# A nanobody against an actinomycete cupin domain

The target is a cupin domain from Actinomycetes, a member of a widespread family of β-barrel folds.

Target sequence: MTILVEWPPGHPGLPPHRHSGPSFGYVMEGALRFELEREPERVVEAGGTFWEPGGDVIHHQDGNALSDAPTRFVVTMVCAPGQPMLTVVDEEELKERAHLRAPRPSEG

Starting nanobody (VHH): QLQLVESGGGLVQAGGSLRLSCTASGSTAMMGWFRQGPGKEREFVAVIRLNDGRTYYVDSVKGRFTISRDNAKNTLYLQMNSLKSEDTAVYYCAAVTPELLYEYYWGKGTRVTVSS

Backbone model:
Amino acid sequence: MTILVEWPPGHPGLPPHRHSGPSFGYVMEGALRFELEREPERVVEAGGTFWEPGGDVIHHQDGNALSDAPTRFVVTMVCAPGQPMLTVVDEEELKERAHLRAPRPSEG
Amino acid sequence: QLQLVESGGGLVQAGGSLRLSCTASGSTAMMGWFRQGPGKEREFVAVIRLNDGRTYYVDSVKGRFTISRDNAKNTLYLQMNSLKSEDTAVYYCAAVTPELLYEYYWGKGTRVTVSS
């Protein structure tokens, strides 16, 4: 499944979630905040790519890094038939797995 | 399919208030409000994330609009205070489901007209 996503300026992205299979992305415009469990958050600028393995890995952040411009990106998601493409991770599980999140810098 | 039904739109004088409601027919992971003014593209207004209750607003409405949700009624609200003529738009309820987080479901919209 391939989709185009547009985040307006300052959009926080989706709640923390999991993908049932691998996902591959390309940032067309703007800058995307990208954070997986066990890895530090990074910013993917226009022309950049990202990927994630899926499975039990939590995708913590996919919001717009820009406060004054939109971010547009394309994502291709692979999932097994009959499986959900994404699932939200509830607050209880986030607390249980918080120790797996990379140290976060102070946010400005 | 998720159904979203808005209500509460109407005509109001500048400086006045309105409260919009949106009832969802099923589970949602995130709900929000978008609006479309005459001759303009649909723009983001506010969103609430249901996993942690965090809210986000476009700058032009901060301090004037409040998004909230009644989980028992599966109903989203937008309290709009200190309304201005530029707030005139069709307001759309939007939601994503836990299964399809990138696919927005949309209500039919409710019209808000702010007169001077």

The site on the target comprises a proline-rich loop from Pro8 to Pro16, strand residues including Ile3, Val5, Trp7 and Met77, and a stretch from Pro84 to Leu94 that runs through a short strand into a helix. Numbering is sequential along each chain and follows no antibody scheme. All structures and binding outcomes here are computer predictions, not measurements.

## 1. P98Q and L101R

Together, P98Q and L101R are predicted to stabilize the complex greatly. The starting nanobody cannot be placed reliably, whereas this variant settles with Gln98 grazing target Val88 and Arg101 grazing target Leu14. Such light contacts hardly explain the gain, although removing proline may free the binder's loop to change shape. Both mutations are kept.

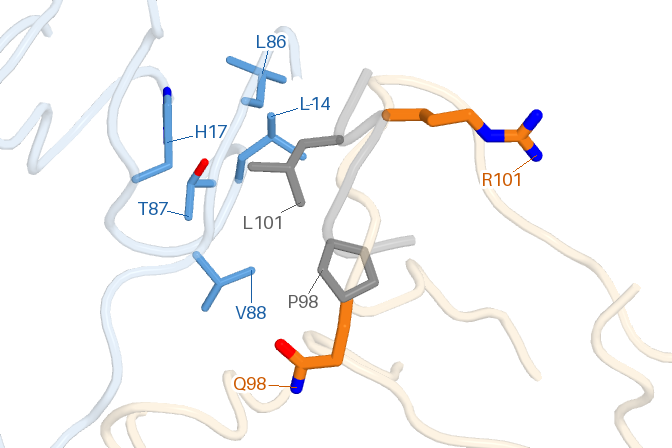
P98Q and L101R near target Leu14, Leu86 and Val88, with old side chains in gray, new ones in orange and target residues in blue. Throughout, dashed lines are the polar contacts of just the one model drawn; the text follows the consensus of the predictions, so the two can differ.

## 2. M30I

With M30I, predicted affinity falls sharply. Met30 rests against target Leu14 and Pro15, and the variant has no dependable binding mode. The β-branched isoleucine may be unable to follow the loop as flexible methionine does, and Met30 stays.

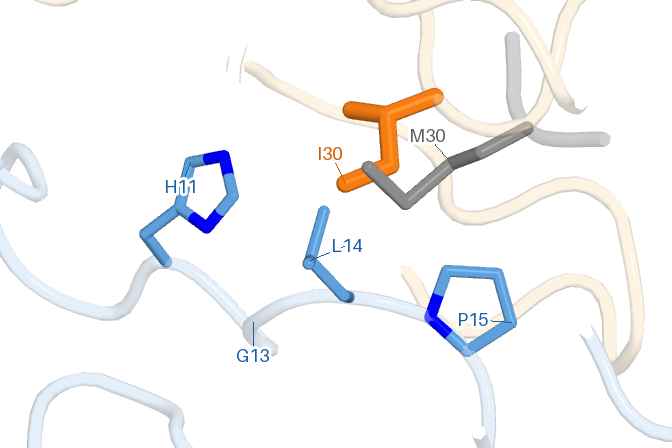
M30I beside target Leu14 and Pro15.

## 3. Y102V and Y104E

The pair Y102V and Y104E is predicted to be highly deleterious and is dropped. Tyr102 covers a hydrophobic patch of target Ile3, Val5, Trp7, Leu14, Met77 and Leu86, while Tyr104 lies against target His11 and hydrogen-bonds to it. Without both rings the binder's placement is uncertain, plausibly because valine covers too little and glutamate offers no aromatic face.

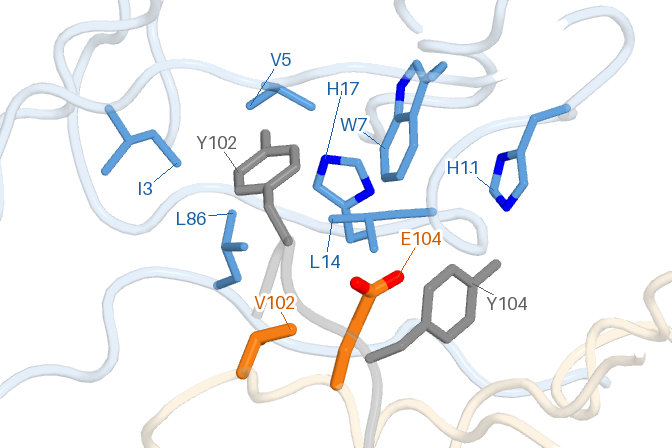
Y102V and Y104E, overlaid on the earlier pose, near target Trp7, His11 and Leu86.

## 4. D52M

Predicted binding is stronger with D52M. Asp52 only brushes target Pro16, but Met52 reaches Glu91 and Leu94 on the target's helix. A longer, uncharged side chain probably suits both the nonpolar leucine and the acidic glutamate. This becomes the best design so far.

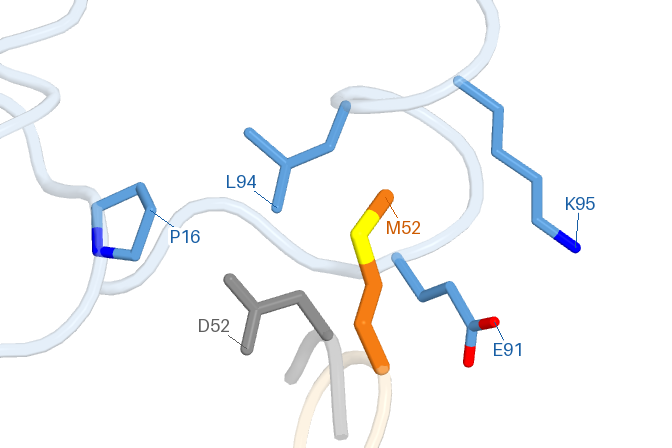
D52M with target Pro16, Glu91 and Leu94.

## 5. M30L and L100N

Combining M30L with L100N is predicted to destabilize the complex severely. Beforehand, Met30 contacts target Pro15, and Leu100 sits among target Pro15, His17, Leu86 and Val88. Afterwards no convincing complex emerges. The loss cannot be assigned to either mutation alone, and the pair is discarded.

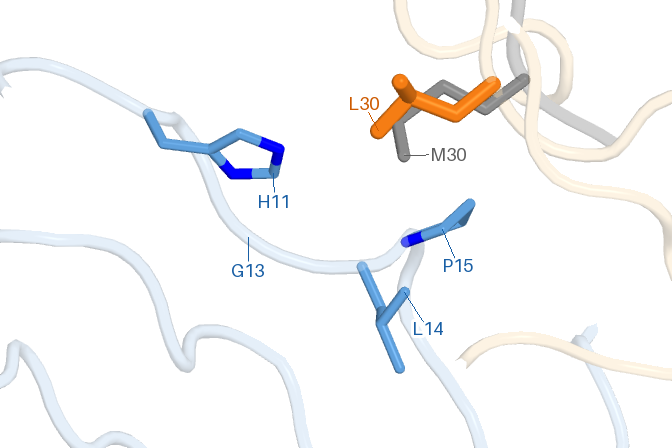
M30L beside target Leu14 and Pro15.

## 6. T97W

T97W makes predicted binding much weaker, so threonine stays. Neither residue keeps a stable contact with the target, leaving the result unexplained by contacts. The bulky indole might disturb the binder's own loop.

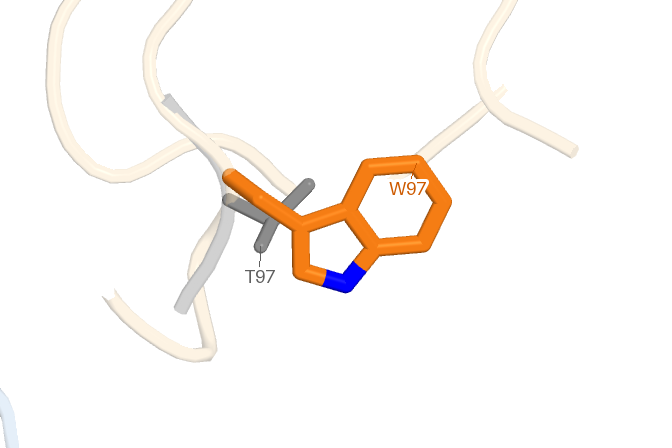
T97W, with no target residue close enough to draw.

## 7. R101L

Predicted affinity falls with the reversion R101L. Arg101 skims target Leu14, whereas leucine lies against target Leu86. The new hydrophobic contact does not account for the decline, but the comparison shows that arginine contributes in its own right, and it is retained.

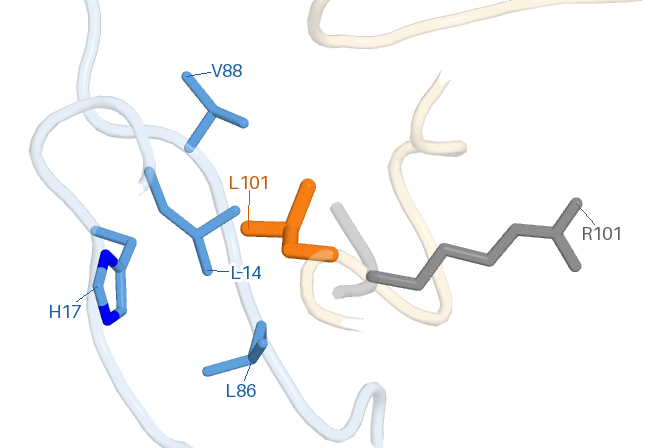
R101L near target Leu14 and Leu86.

## 8. N51S and Q98R

N51S with Q98R is predicted to be roughly neutral. Asn51 hydrogen-bonds to the backbone of target Val89, while the shorter serine merely grazes Val89 and Glu91. Arg98, like glutamine, makes marginal contact with target Val88. The hydrogen bond seems dispensable here, unless the two mutations offset each other. Neither is adopted.

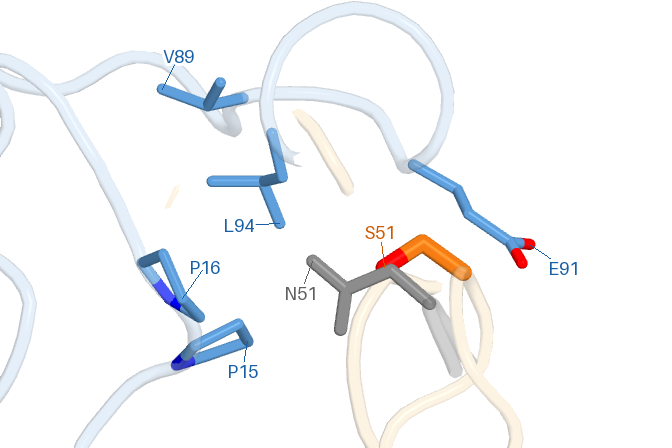
N51S near target Val89 and Glu91.

## 9. Q98F

Q98F is predicted to be deleterious. Phenylalanine engages target Val88 more fully than glutamine does, but binder Asn51 loses its hydrogen bond to target Val89, and binder Met52 leaves target Leu94. Accommodating the ring may shift the neighboring interface. Gln98 remains.

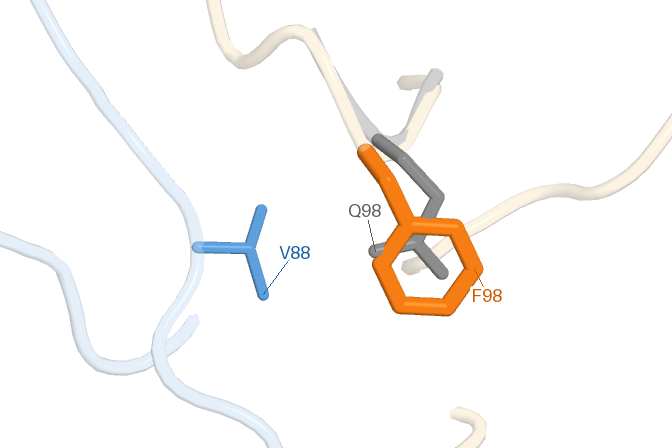
Q98F beside target Val88.

## 10. N51W and R101I

Predicted binding is far weaker with N51W and R101I, and both are rejected. The replaced residues supplied the hydrogen bond to target Val89 and a glancing contact with target Leu14, and the variant finds no reliable orientation. Crowding by tryptophan, loss of arginine or both could be responsible.

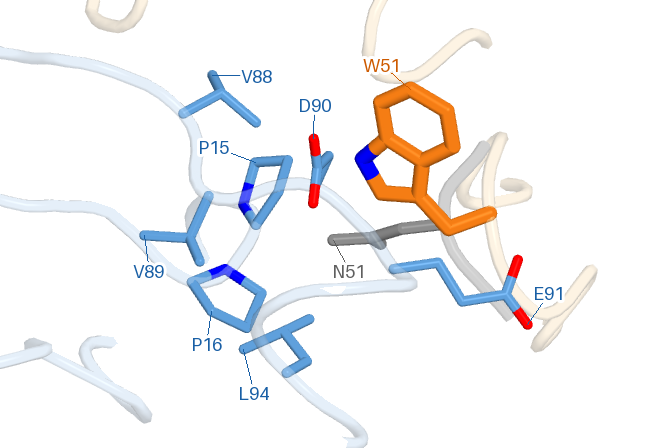
N51W near target Val88, Val89, Asp90 and Glu91.

## 11. M52D and V96G

M52D and V96G together are predicted to destabilize the complex greatly and are not kept. Met52 had rested on target Glu91 and Leu94, with Val96 just reaching target Leu14; now the binder's position is unresolved. Aspartate may be repelled by the target's glutamate, and glycine may loosen the binding loop.

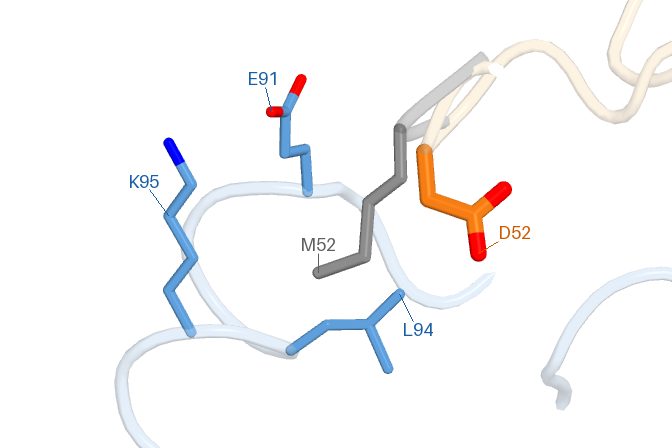
M52D, overlaid on the earlier pose, near target Glu91, Leu94 and Lys95.

## 12. M30A and T97H

With M30A and T97H, predicted affinity drops steeply. Ala30 keeps only a trace of methionine's contact with target Pro15, and position 97 still has no lasting partner. Binder Phe34 gains target His11, while binder Phe44 moves from target Pro8 to Pro9 and Pro12. Meanwhile, binder Arg49 and Asn51 lose hydrogen bonds to the target backbone at Pro12 and Val89, respectively. This suggests a shift into a poorer fit, and the variant is set aside.

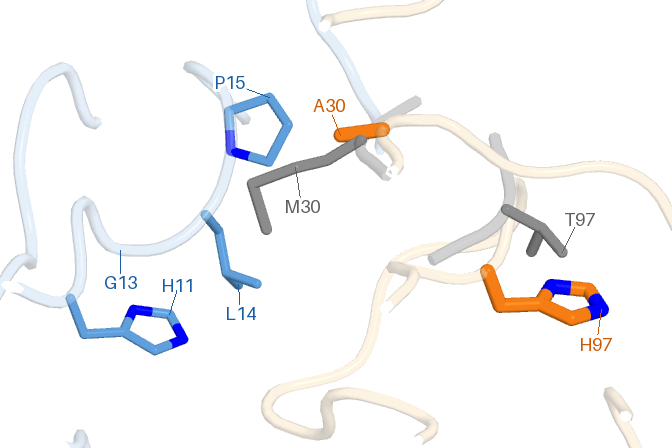
M30A and T97H with target His11, Gly13, Leu14 and Pro15.

## 13. R49L and L100I

R49L plus L100I is predicted to be strongly deleterious, and neither is retained. Arg49 lies against target Pro15 and hydrogen-bonds to the backbone of Pro12 and Leu14, bonds that a leucine side chain cannot make. Isoleucine adds β-branching where Leu100 meets target Pro15, His17, Leu86 and Val88. Either change could explain why no well-defined complex results.

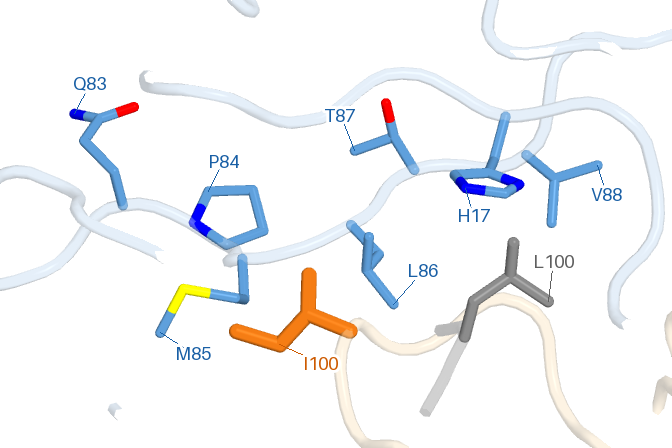
L100I, overlaid on the earlier pose, near target His17, Leu86 and Val88.

## 14. Y102V and Y104N

Predicted binding is much weaker with Y102V and Y104N. The rings that met the target's hydrophobic patch and His11 are again removed, and placement is again uncertain. Since neutral asparagine also fares badly, glutamate's charge is unlikely to be the whole explanation for variant 3. Both tyrosines stay.

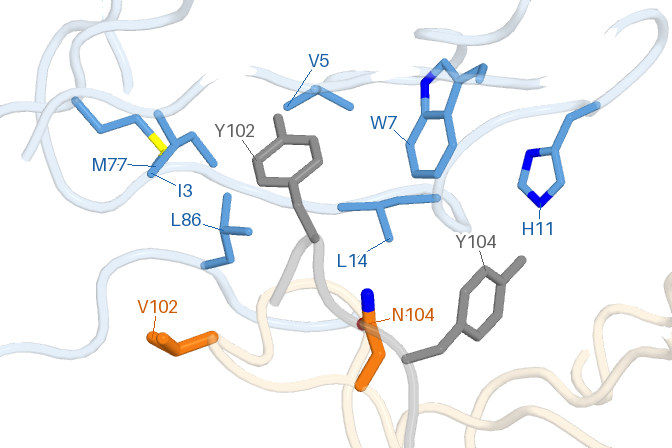
Y102V and Y104N, overlaid on the earlier pose, near target Trp7, His11 and Met77.

## 15. N51F and T97W

Predicted affinity falls a long way with N51F and T97W, which are discarded. Phe51 trades the hydrogen bond to target Val89 for contact with Val88, Asp90 and Glu91, and binder Met52 loses target Leu94. Because T97W is already very costly alone, the phenylalanine's own effect is unclear.

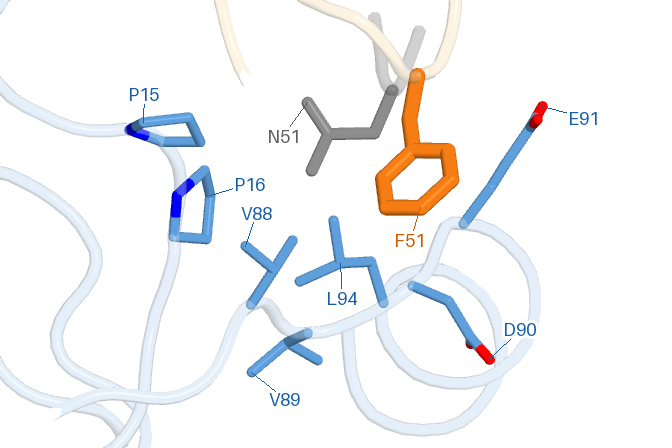
N51F near target Val88, Val89, Asp90 and Glu91.

## 16. R101V

R101V is predicted to destabilize the complex severely. A faint contact with target Leu14 gives way to faint ones with Ile3 and Leu86, too little to explain the loss. Taken with R101L, this suggests a preference for a long, polar or charged side chain, and arginine stays.

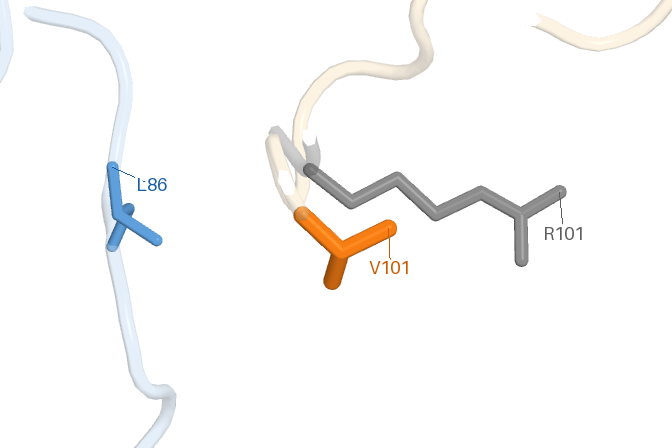
R101V beside target Leu86.

## 17. L100V and Y104G

L100V and Y104G make predicted binding far weaker and are dropped. Valine shortens the side chain that reached target Pro15, His17, Leu86 and Val88, while glycine removes the ring and hydroxyl beside target His11. The lost surface probably contributes to the lack of a settled binding mode.

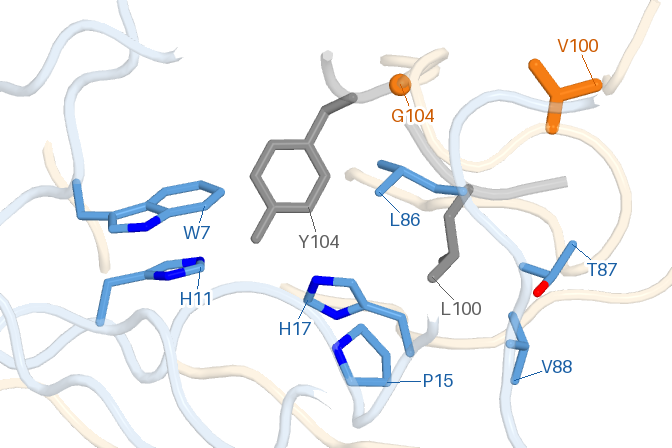
L100V and Y104G, overlaid on the earlier pose, near target His11, His17 and Leu86.

## 18. R49F and L100N

With R49F and L100N, predicted affinity rises, giving a new best design so far. Phe49 gives up arginine's hydrogen bonds but lies along the target loop from Pro12 to Pro16, whose prolines are natural partners for an aromatic ring. Asn100 exchanges leucine's wider contacts for packing against target Leu86 and a main-chain hydrogen bond with it. Binder Ala29 and Asn51 gain target Val88 and binder Phe44 gains target Pro12, although Met52 leaves the target's helix.

L100N also appeared in the unfavorable variant 5, so the accompanying mutation appears to matter. Neither mutation is tested alone, and the credit belongs to the pair.

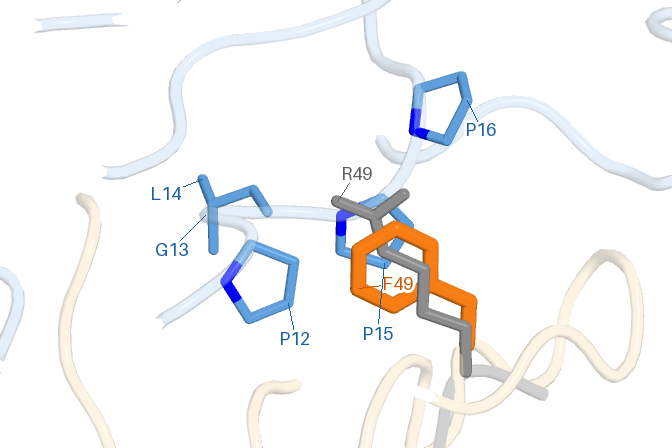
R49F along target Pro12, Gly13, Leu14, Pro15 and Pro16.

## 19. Y56F and E99L

Y56F with E99L is predicted to be highly deleterious and is not adopted. Either ring at position 56 contacts target Pro12, but Leu99 turns to target Leu86, whereas Glu99 lay against Pro84 and Thr87. Binder Gln98 loses its hydrogen bonds to the backbone of target Val88, and binder Asn51 leaves target Asp90. New contacts from Met30 to target Leu14 and from Asn100 to target Met85 apparently cannot offset the disturbed strand pairing.

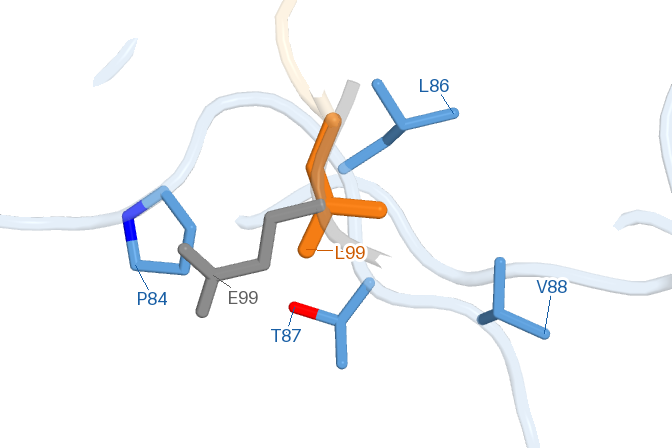
E99L near target Pro84, Leu86, Thr87 and Val88.

## What this target wants from a binder

The best design overall is variant 18, carrying R49F, D52M, P98Q, L100N and L101R. Its complex is modelled with confidence, and its predicted binding is far stronger than that of the start.

Final sequence: QLQLVESGGGLVQAGGSLRLSCTASGSTAMMGWFRQGPGKEREFVAVIFLNMGRTYYVDSVKGRFTISRDNAKNTLYLQMNSLKSEDTAVYYCAAVTQENRYEYYWGKGTRVTVSS

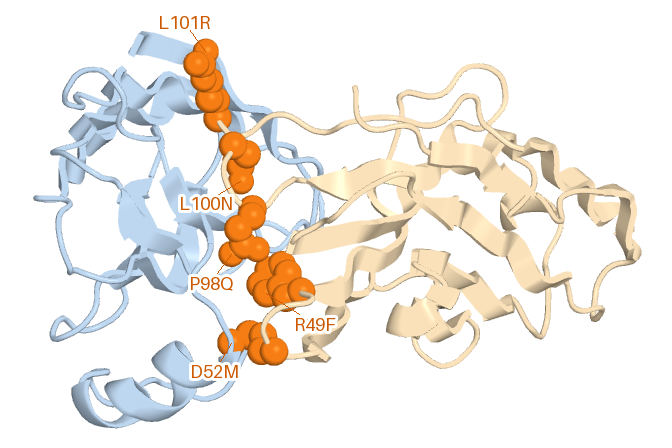
The whole final complex, with the target in pale blue, the binder in pale orange and side chains that differ from the start as orange spheres.

The predictions favor aromatic and nonpolar cover for the target's proline-rich loop, supplied by binder Phe34, Phe44, Phe49, Tyr56, Met30 and Met52, the last now against target Pro16. They also favor keeping Tyr102 on the hydrophobic patch and Tyr104 at target His11, although these tyrosines were never changed singly.

Along target Leu86 to Glu91, the modelled interface uses hydrogen bonds to the backbone from binder Asn51, Gln98 and Asn100, with Glu99 and Arg101 alongside. The predictions disfavor isoleucine at binder position 30, tryptophan at 97, phenylalanine at 98, and leucine or valine at 101. Across positions 98 to 101, they favor polar side chains and intact backbone pairing over added hydrophobic contact.